# Side-chain swaps in a minibinder against a bacterial transcriptional regulator

The target is a bacterial transcriptional regulator, or possibly one domain of it.

Target sequence: MIESLITNKTRLKLLLKFFLNKETTSYLRNLENEFGESSNAIRLELNRLEKADLLVSNFNGNRKYFRANDNHPLYGEINSILQKTVGLDTVIEKILKNVGDLNEAYLIGDLAIGKESGIIDLLLVGDDIDTRFVVALVTKAEKLVNKKIRYLILSENEKADYLQKQNALHIWSRE

Starting binder: MEEKIEKLKEALKNASEEEKLLLIHFFVKDYGGEIKDPKTKEELKEFIRELAEKSGNKKKFEMLIRIIEEN

Every structure and binding outcome here is a computed prediction rather than a measurement.

## Candidate 1: E19→L

Binder E19, on helix 2, rests against target L5 and I81. Should it become leucine, recognition of the target is predicted to deteriorate, so the starting design remains the baseline.

Leucine reaches the same two residues, while binder E18 loses its hydrogen bond to target S80. A greasier side chain looks sensible beside such neighbours, but it adds no partner, and the lost bond may account for the decline.

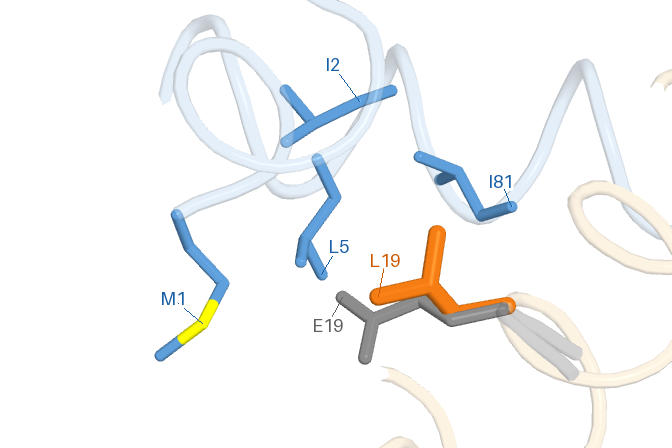
E19→L near target M1, I2, L5 and I81, with the old side chain gray, the new one orange and target residues blue. These views use one predicted model apiece and draw its polar contacts as dashes; a bond that most other predictions lack is treated as absent in the text.

## Candidate 2: K29→R

Farther along helix 2, binder K29 touches target A52. Relative to the baseline, arginine here makes a better predicted binder, and the swap is carried forward.

R29 still touches only A52, and binder H25 loses contact with target H72. Arginine keeps the positive charge and offers more hydrogen-bond donors, but the modelled contacts don't explain the gain.

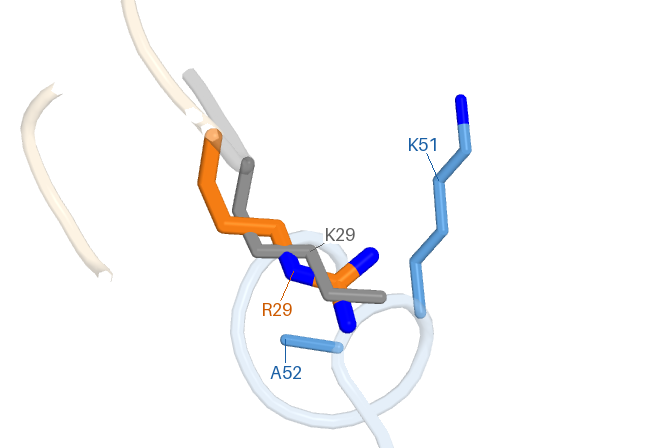
K29→R beside target K51 and A52.

## Candidate 3: E18→D

Binder E18 lies against target E77 and I81, hydrogen-bonds to S80 and forms a salt bridge with K84. Shortening it to aspartate leaves predicted binding about level, and the baseline stays.

D18 keeps the E77 and I81 contacts, loses both polar links and puts its negative charge near E77. Since all this costs so little, the links to S80 and K84 are probably dispensable, which also weakens the explanation offered for E19→L.

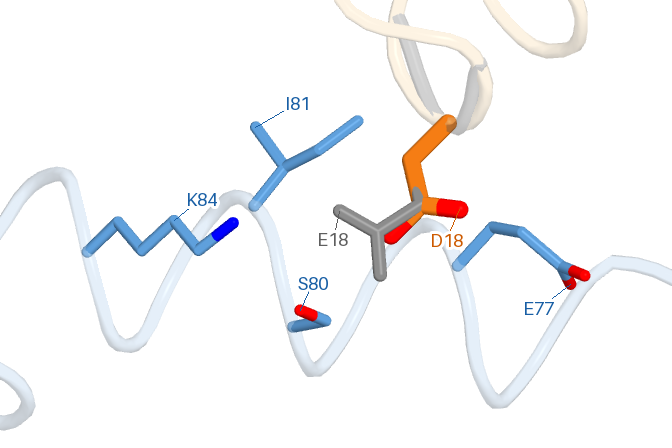
E18→D among target E77, S80, I81 and K84.

## Candidate 4: E18→A and H25→Y

Binder E18 has the contacts just described, and H25 sits against target loop residues L54 and L74. With alanine at 18 and tyrosine at 25, the binder likely ranks above the baseline. Both swaps are kept.

Y25 retains the two leucines, adds contact with target A52 and H72, and hydrogen-bonds to H72 and the A52 backbone. A18 still touches E77 and I81, without the polar links. Elsewhere, binder N57 gains a hydrogen bond to target E77, and binder L22 loses target I6. Tyrosine's longer reach and alanine's removal of a negative charge near E77 could both help, and this candidate cannot separate them.

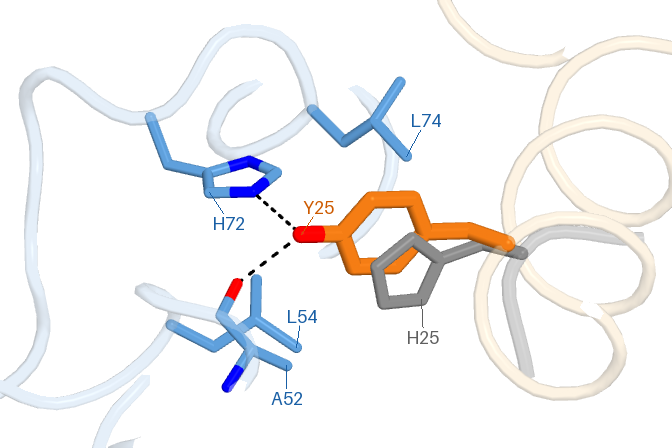
H25→Y with target A52, L54, H72 and L74.

## Candidate 5: L23→M

Binder L23, on helix 2, leans on target L5. Putting methionine there should make binding weaker, so the swap is dropped.

M23 also touches L5, but the hydrogen bond from binder N57 to target E77 disappears. A more flexible chain may brace the helix less well than leucine, though the connection to that distant bond is unclear.

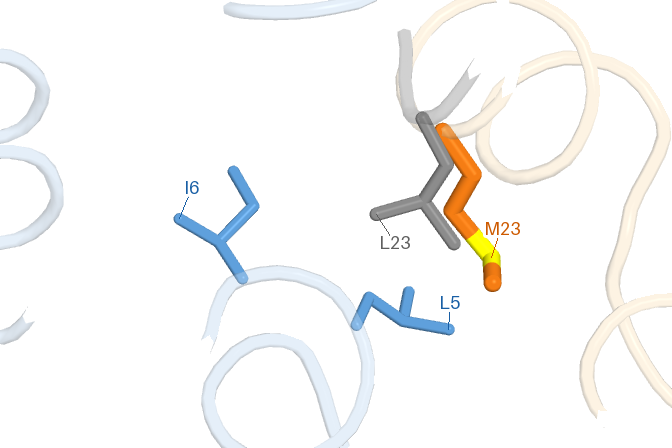
L23→M next to target L5 and I6.

## Candidate 6: L22→I and F26→Y

In the middle of helix 2, binder L22 meets target I78 and I81, while F26 meets R11, L15, L49 and L54. Against this target, isoleucine at 22 plus tyrosine at 26 makes for a much worse predicted binder. Neither is kept.

I22 adds target L74 and E77 to its neighbours. Y26 keeps R11 and L15 and picks up I6, but leaves L49 and L54, and binder Y25 loses its side-chain contact with target A52. The hydroxyl may be unwelcome among the leucines, or isoleucine's branching close to the backbone may disturb the fit. Either swap could be responsible.

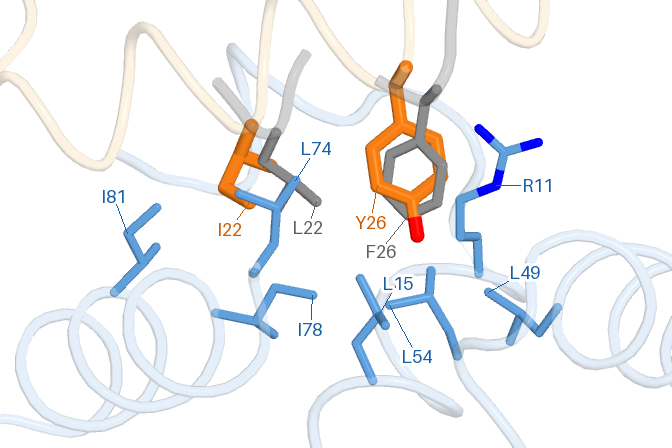
F26→Y and L22→I with target R11, L15, L49, L54, L74, I78 and I81.

## Candidate 7: K60→R

Binder K60, on helix 4, hydrogen-bonds to the backbone of target P73 and lies along E77, forming a salt bridge with it. Should arginine replace it, modelled recognition deteriorates sharply. Lysine stays.

R60 keeps both polar interactions but no longer nestles against E77, and binder L21 loses target L74. The charge is unchanged, so the likely trouble is shape: the broad guanidinium group may hold the surfaces apart.

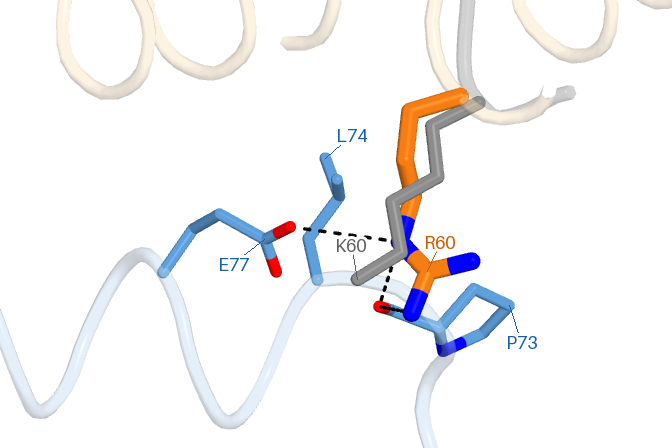
K60→R near target P73, L74 and E77.

## Candidate 8: A18→W and L23→V

Binder A18 touches target E77 and I81, and L23 touches L5. Tryptophan at 18 with valine at 23 gives a far poorer predicted binder than the baseline, which is retained.

No reliable bound arrangement emerges, so there are no new contacts to read. Tryptophan may be too bulky, and valine is both shorter than leucine and less comfortable in a helix. The blame can't be divided.

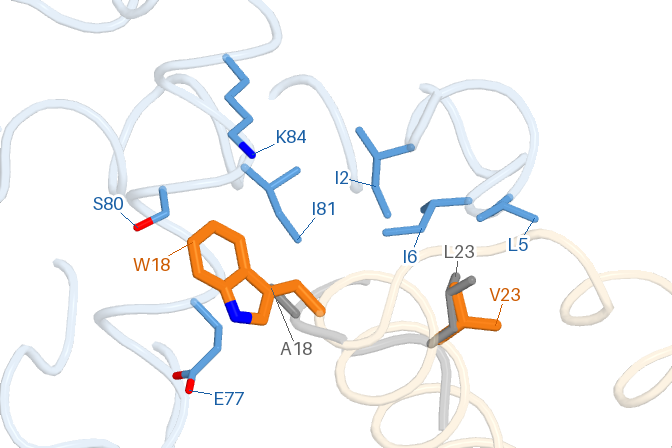
A18→W and L23→V with target I2, L5, I6, E77, S80, I81 and K84.

## Candidate 9: A18→G and E19→N

These binder neighbours share target I81, with A18 also touching E77 and E19 also touching L5. With glycine and asparagine in their places, predicted binding heads steeply downward, and the pair is discarded.

G18 only grazes E77, and N19 keeps just L5, so both let go of I81. Binder L22 gains target L74 and E77, but Y25 loses contact with target A52, F26 loses L49, and N57 loses its bond to E77. Both new residues are poor helix formers, so together they may loosen the start of helix 2 and shift its seating.

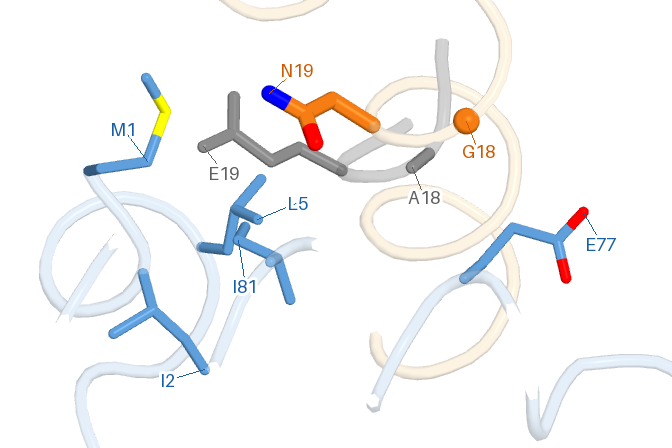
E19→N and A18→G with target M1, I2, L5, E77 and I81.

## Candidate 10: L21→F

Binder L21, on helix 2, fits against target L74 and E77. With phenylalanine there, the design likely ranks far below the baseline as a binder, so leucine remains.

The variant can't be placed on the target with any certainty. A rigid ring probably needs more room than this spot allows.

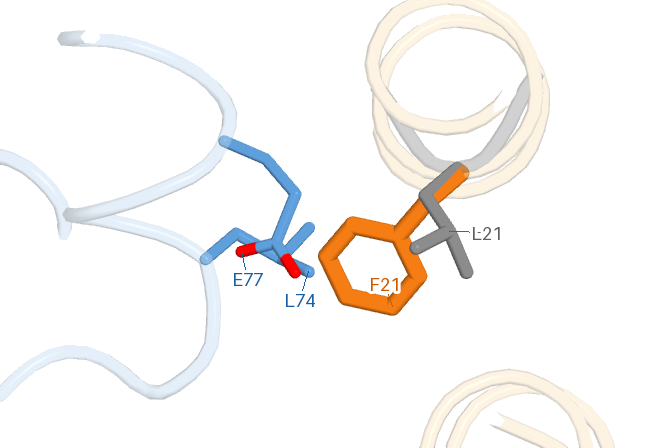
L21→F by target L74 and E77, with the variant laid onto the earlier design's pose.

## Candidate 11: N57→D

Binder N57 sits in a loop and hydrogen-bonds to target E77. Changing it to aspartate should weaken binding, and the baseline is unchanged.

D57 is nearly the same shape, but it can't donate that bond and brings a negative charge close to E77. The lost bond and the repulsion together are a plausible cause.

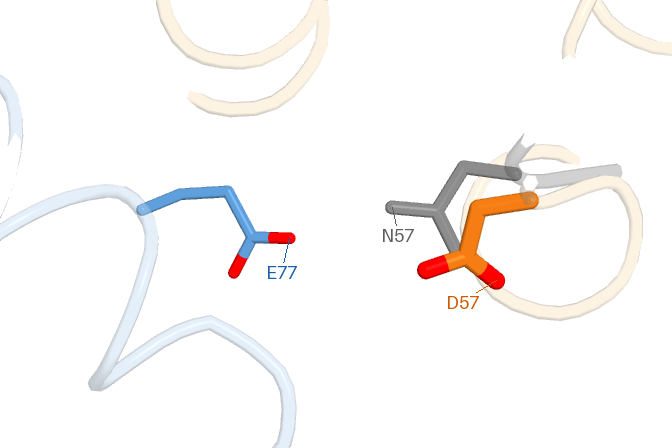
N57→D beside target E77.

## Candidate 12: F26→L

Binder F26 contacts target R11, L15, L49 and L54. Leucine at this position makes for a better predicted binder, and this becomes the baseline.

L26 touches only R11, while binder R29 gains a hydrogen bond to the backbone of target A52. Giving up three hydrophobic neighbours would normally look costly. Perhaps the smaller side chain lets this end of helix 2 settle into a position that suits R29.

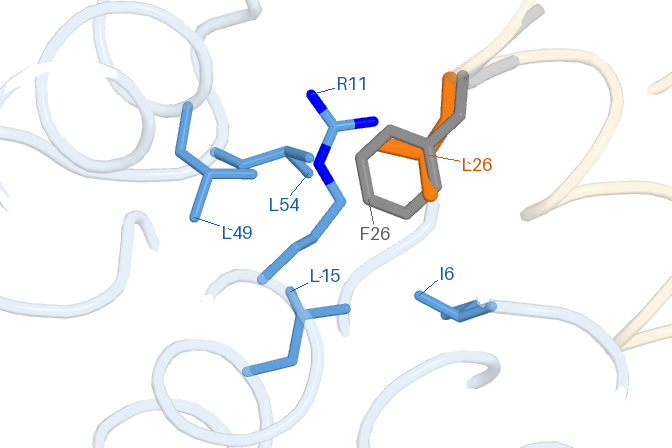
F26→L with target I6, R11, L15, L49 and L54.

## Candidate 13: Y25→G

Binder Y25 touches target A52, L54, H72 and L74, with hydrogen bonds to H72 and the A52 backbone. Should it be cut back to glycine, recognition is expected to deteriorate severely. Tyrosine stays.

The prediction offers no dependable pose. Glycine removes the ring and its hydroxyl and tends to destabilize helices, all of which could contribute.

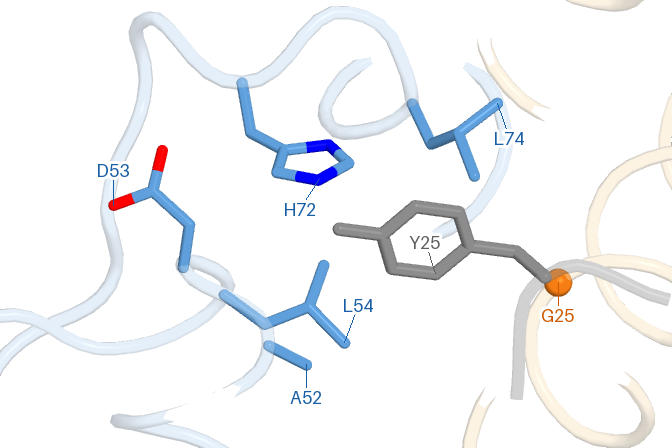
Y25→G with target A52, D53, L54, H72 and L74.

## Candidate 14: L21→F and R29→S

Binder L21 meets target L74 and E77. R29 now touches target A52, hydrogen-bonds to the K51 and A52 backbones and forms a salt bridge with D53. Relative to the baseline, phenylalanine at 21 and serine at 29 make a far poorer predicted binder, and neither is adopted.

How this variant would sit on the target is unresolved. Serine is short and uncharged, so it is unlikely to replace arginine's links. However, L21→F alone had the same effect on the previous baseline, so this says little about position 29.

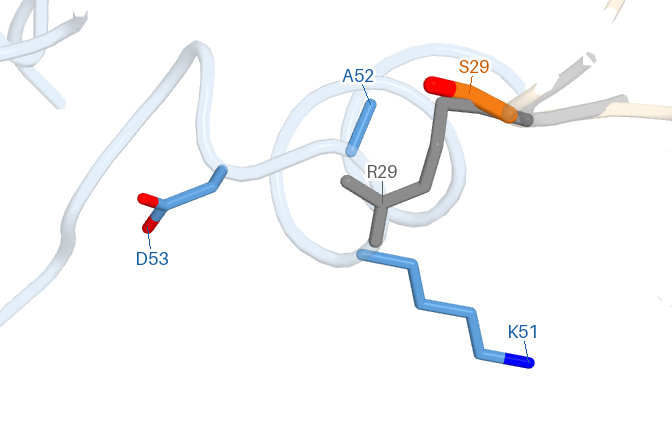
R29→S near target K51, A52 and D53.

## Candidate 15: A18→W and L23→W

Binder A18 lies against target E77 and I81, and L23 against L5. With tryptophan at both, predicted binding drops steeply, and the baseline stands.

Again no trustworthy complex forms in the model. Both candidates containing W18 behave this way, which suggests crowding there, but each also changes position 23.

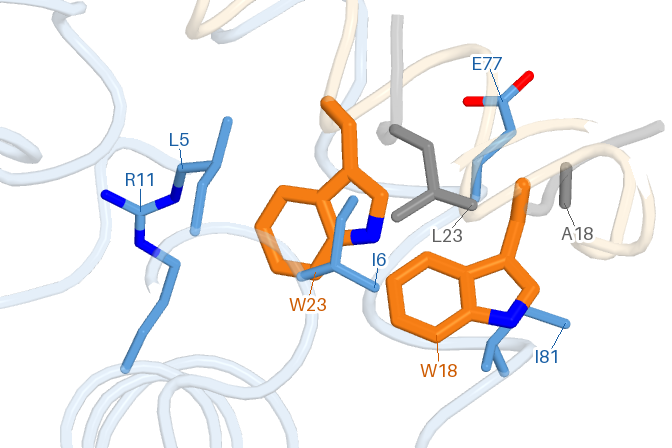
L23→W and A18→W with target L5, I6, R11, E77 and I81.

## Candidate 16: E19→K

Binder E19 spans target L5 and I81. With its charge reversed by lysine, the binder likely ranks below the baseline, so glutamate is retained.

K19 keeps I81 but loses L5. That loss can't be the whole story at this position, since leucine keeps both and also fares worse. Glutamate's negative charge may help stabilize the start of helix 2, which would fit every substitution tried here.

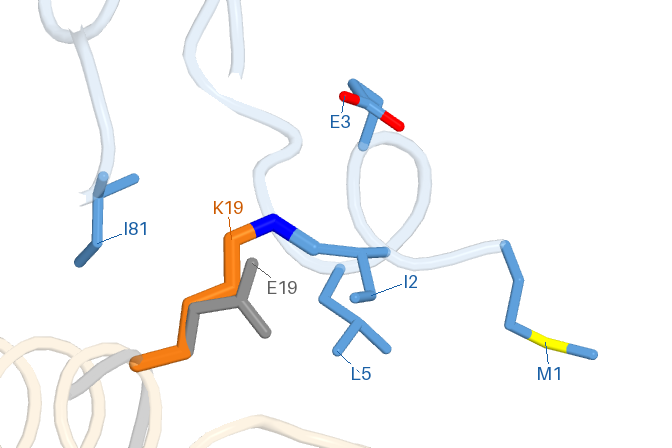
E19→K near target M1, I2, E3, L5 and I81.

## Candidate 17: Y25→E

Binder Y25 bridges target A52, L54, H72 and L74 through its ring and two hydrogen bonds. Glutamate in its place should make binding much weaker, and it is not carried forward.

No convincing docked structure results. Glutamate is comfortable in helices, so taken with the glycine result, this points to the loss of tyrosine's side chain itself. A charge between two leucines may add a further penalty.

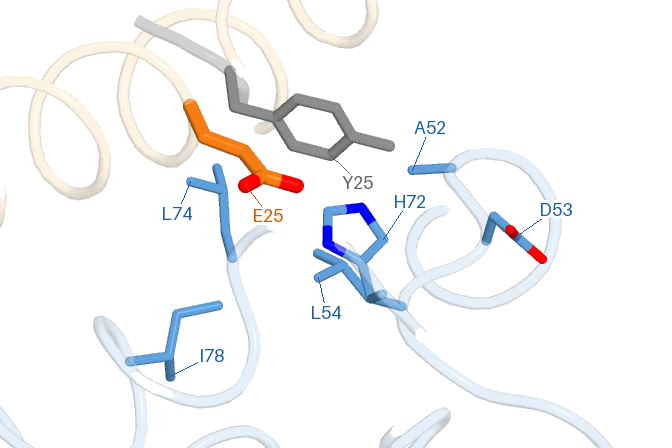
Y25→E with target A52, D53, L54, H72, L74 and I78.

## Candidate 18: K60→R

In the baseline that carries L26, binder K60 touches target L74 and E77, with its bond to the P73 backbone and its E77 salt bridge intact. Arginine makes for a much worse predicted binder here too, so lysine is kept.

R60 preserves the polar links but loses the snug contact with L74 and E77, and binder Y25 loses contact with target A52. Seeing this in two backgrounds supports the idea that lysine's slim shape matters.

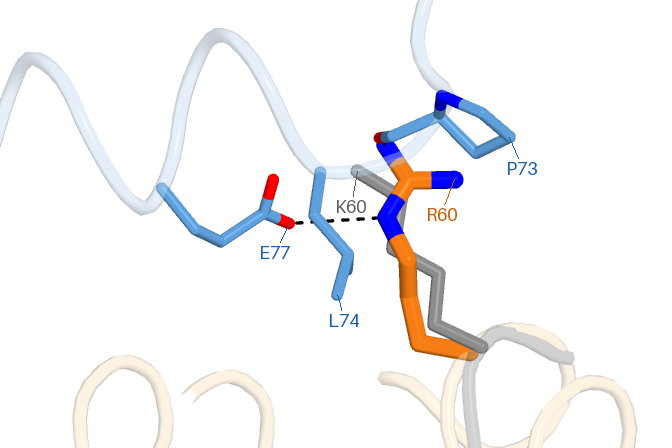
K60→R with target P73, L74 and E77.

## The resulting design

The best design overall is candidate 12, carrying E18→A, H25→Y, F26→L and K29→R. It is predicted to bind far better than the starting design, with a confidently modelled interface.

Final sequence: MEEKIEKLKEALKNASEAEKLLLIYLFVRDYGGEIKDPKTKEELKEFIRELAEKSGNKKKFEMLIRIIEEN

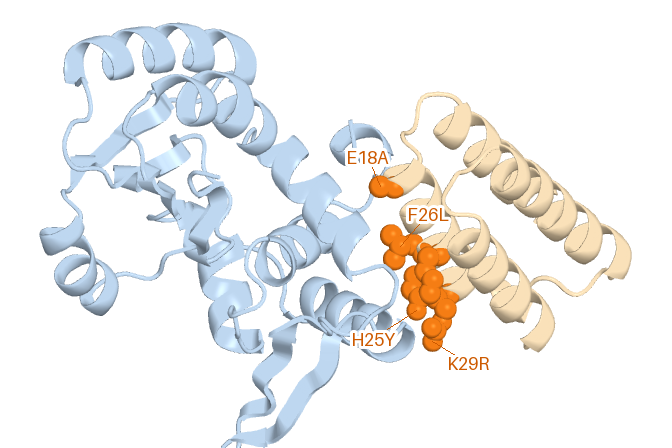
The whole final complex, with the target pale blue, the binder pale orange and the side chains that differ from the start as orange spheres.

## What this target wants from a binder

The predictions favor a helix 2 that lays moderately sized hydrophobic side chains across the target: binder L21 on target L74 and E77, L22 on I78 and I81, and L23 on L5. Position 26, beside target R11, does better with leucine than phenylalanine despite touching less. Alanine suffices at 18, and glutamate is preferred at 19.

The favored aromatic is binder Y25, which covers target L54 and L74 while hydrogen-bonding to H72 and the A52 backbone. Next to it, arginine at 29 reaches the target's K51 and A52 backbones and D53. Target E77 is best served by a neutral hydrogen-bond donor at binder 57 and lysine at 60. Binder D30 pairs with target R11, and binder M63 rests on target P73 and L74, though neither position is tested.

The predictions argue against phenylalanine at 21, methionine at 23, glycine or glutamate at 25, aspartate at 57, arginine at 60, and leucine or lysine at 19. Tryptophan at 18 or 23, valine at 23, G18 with N19, and I22 with Y26 also look unfavorable, although that evidence comes only from paired swaps.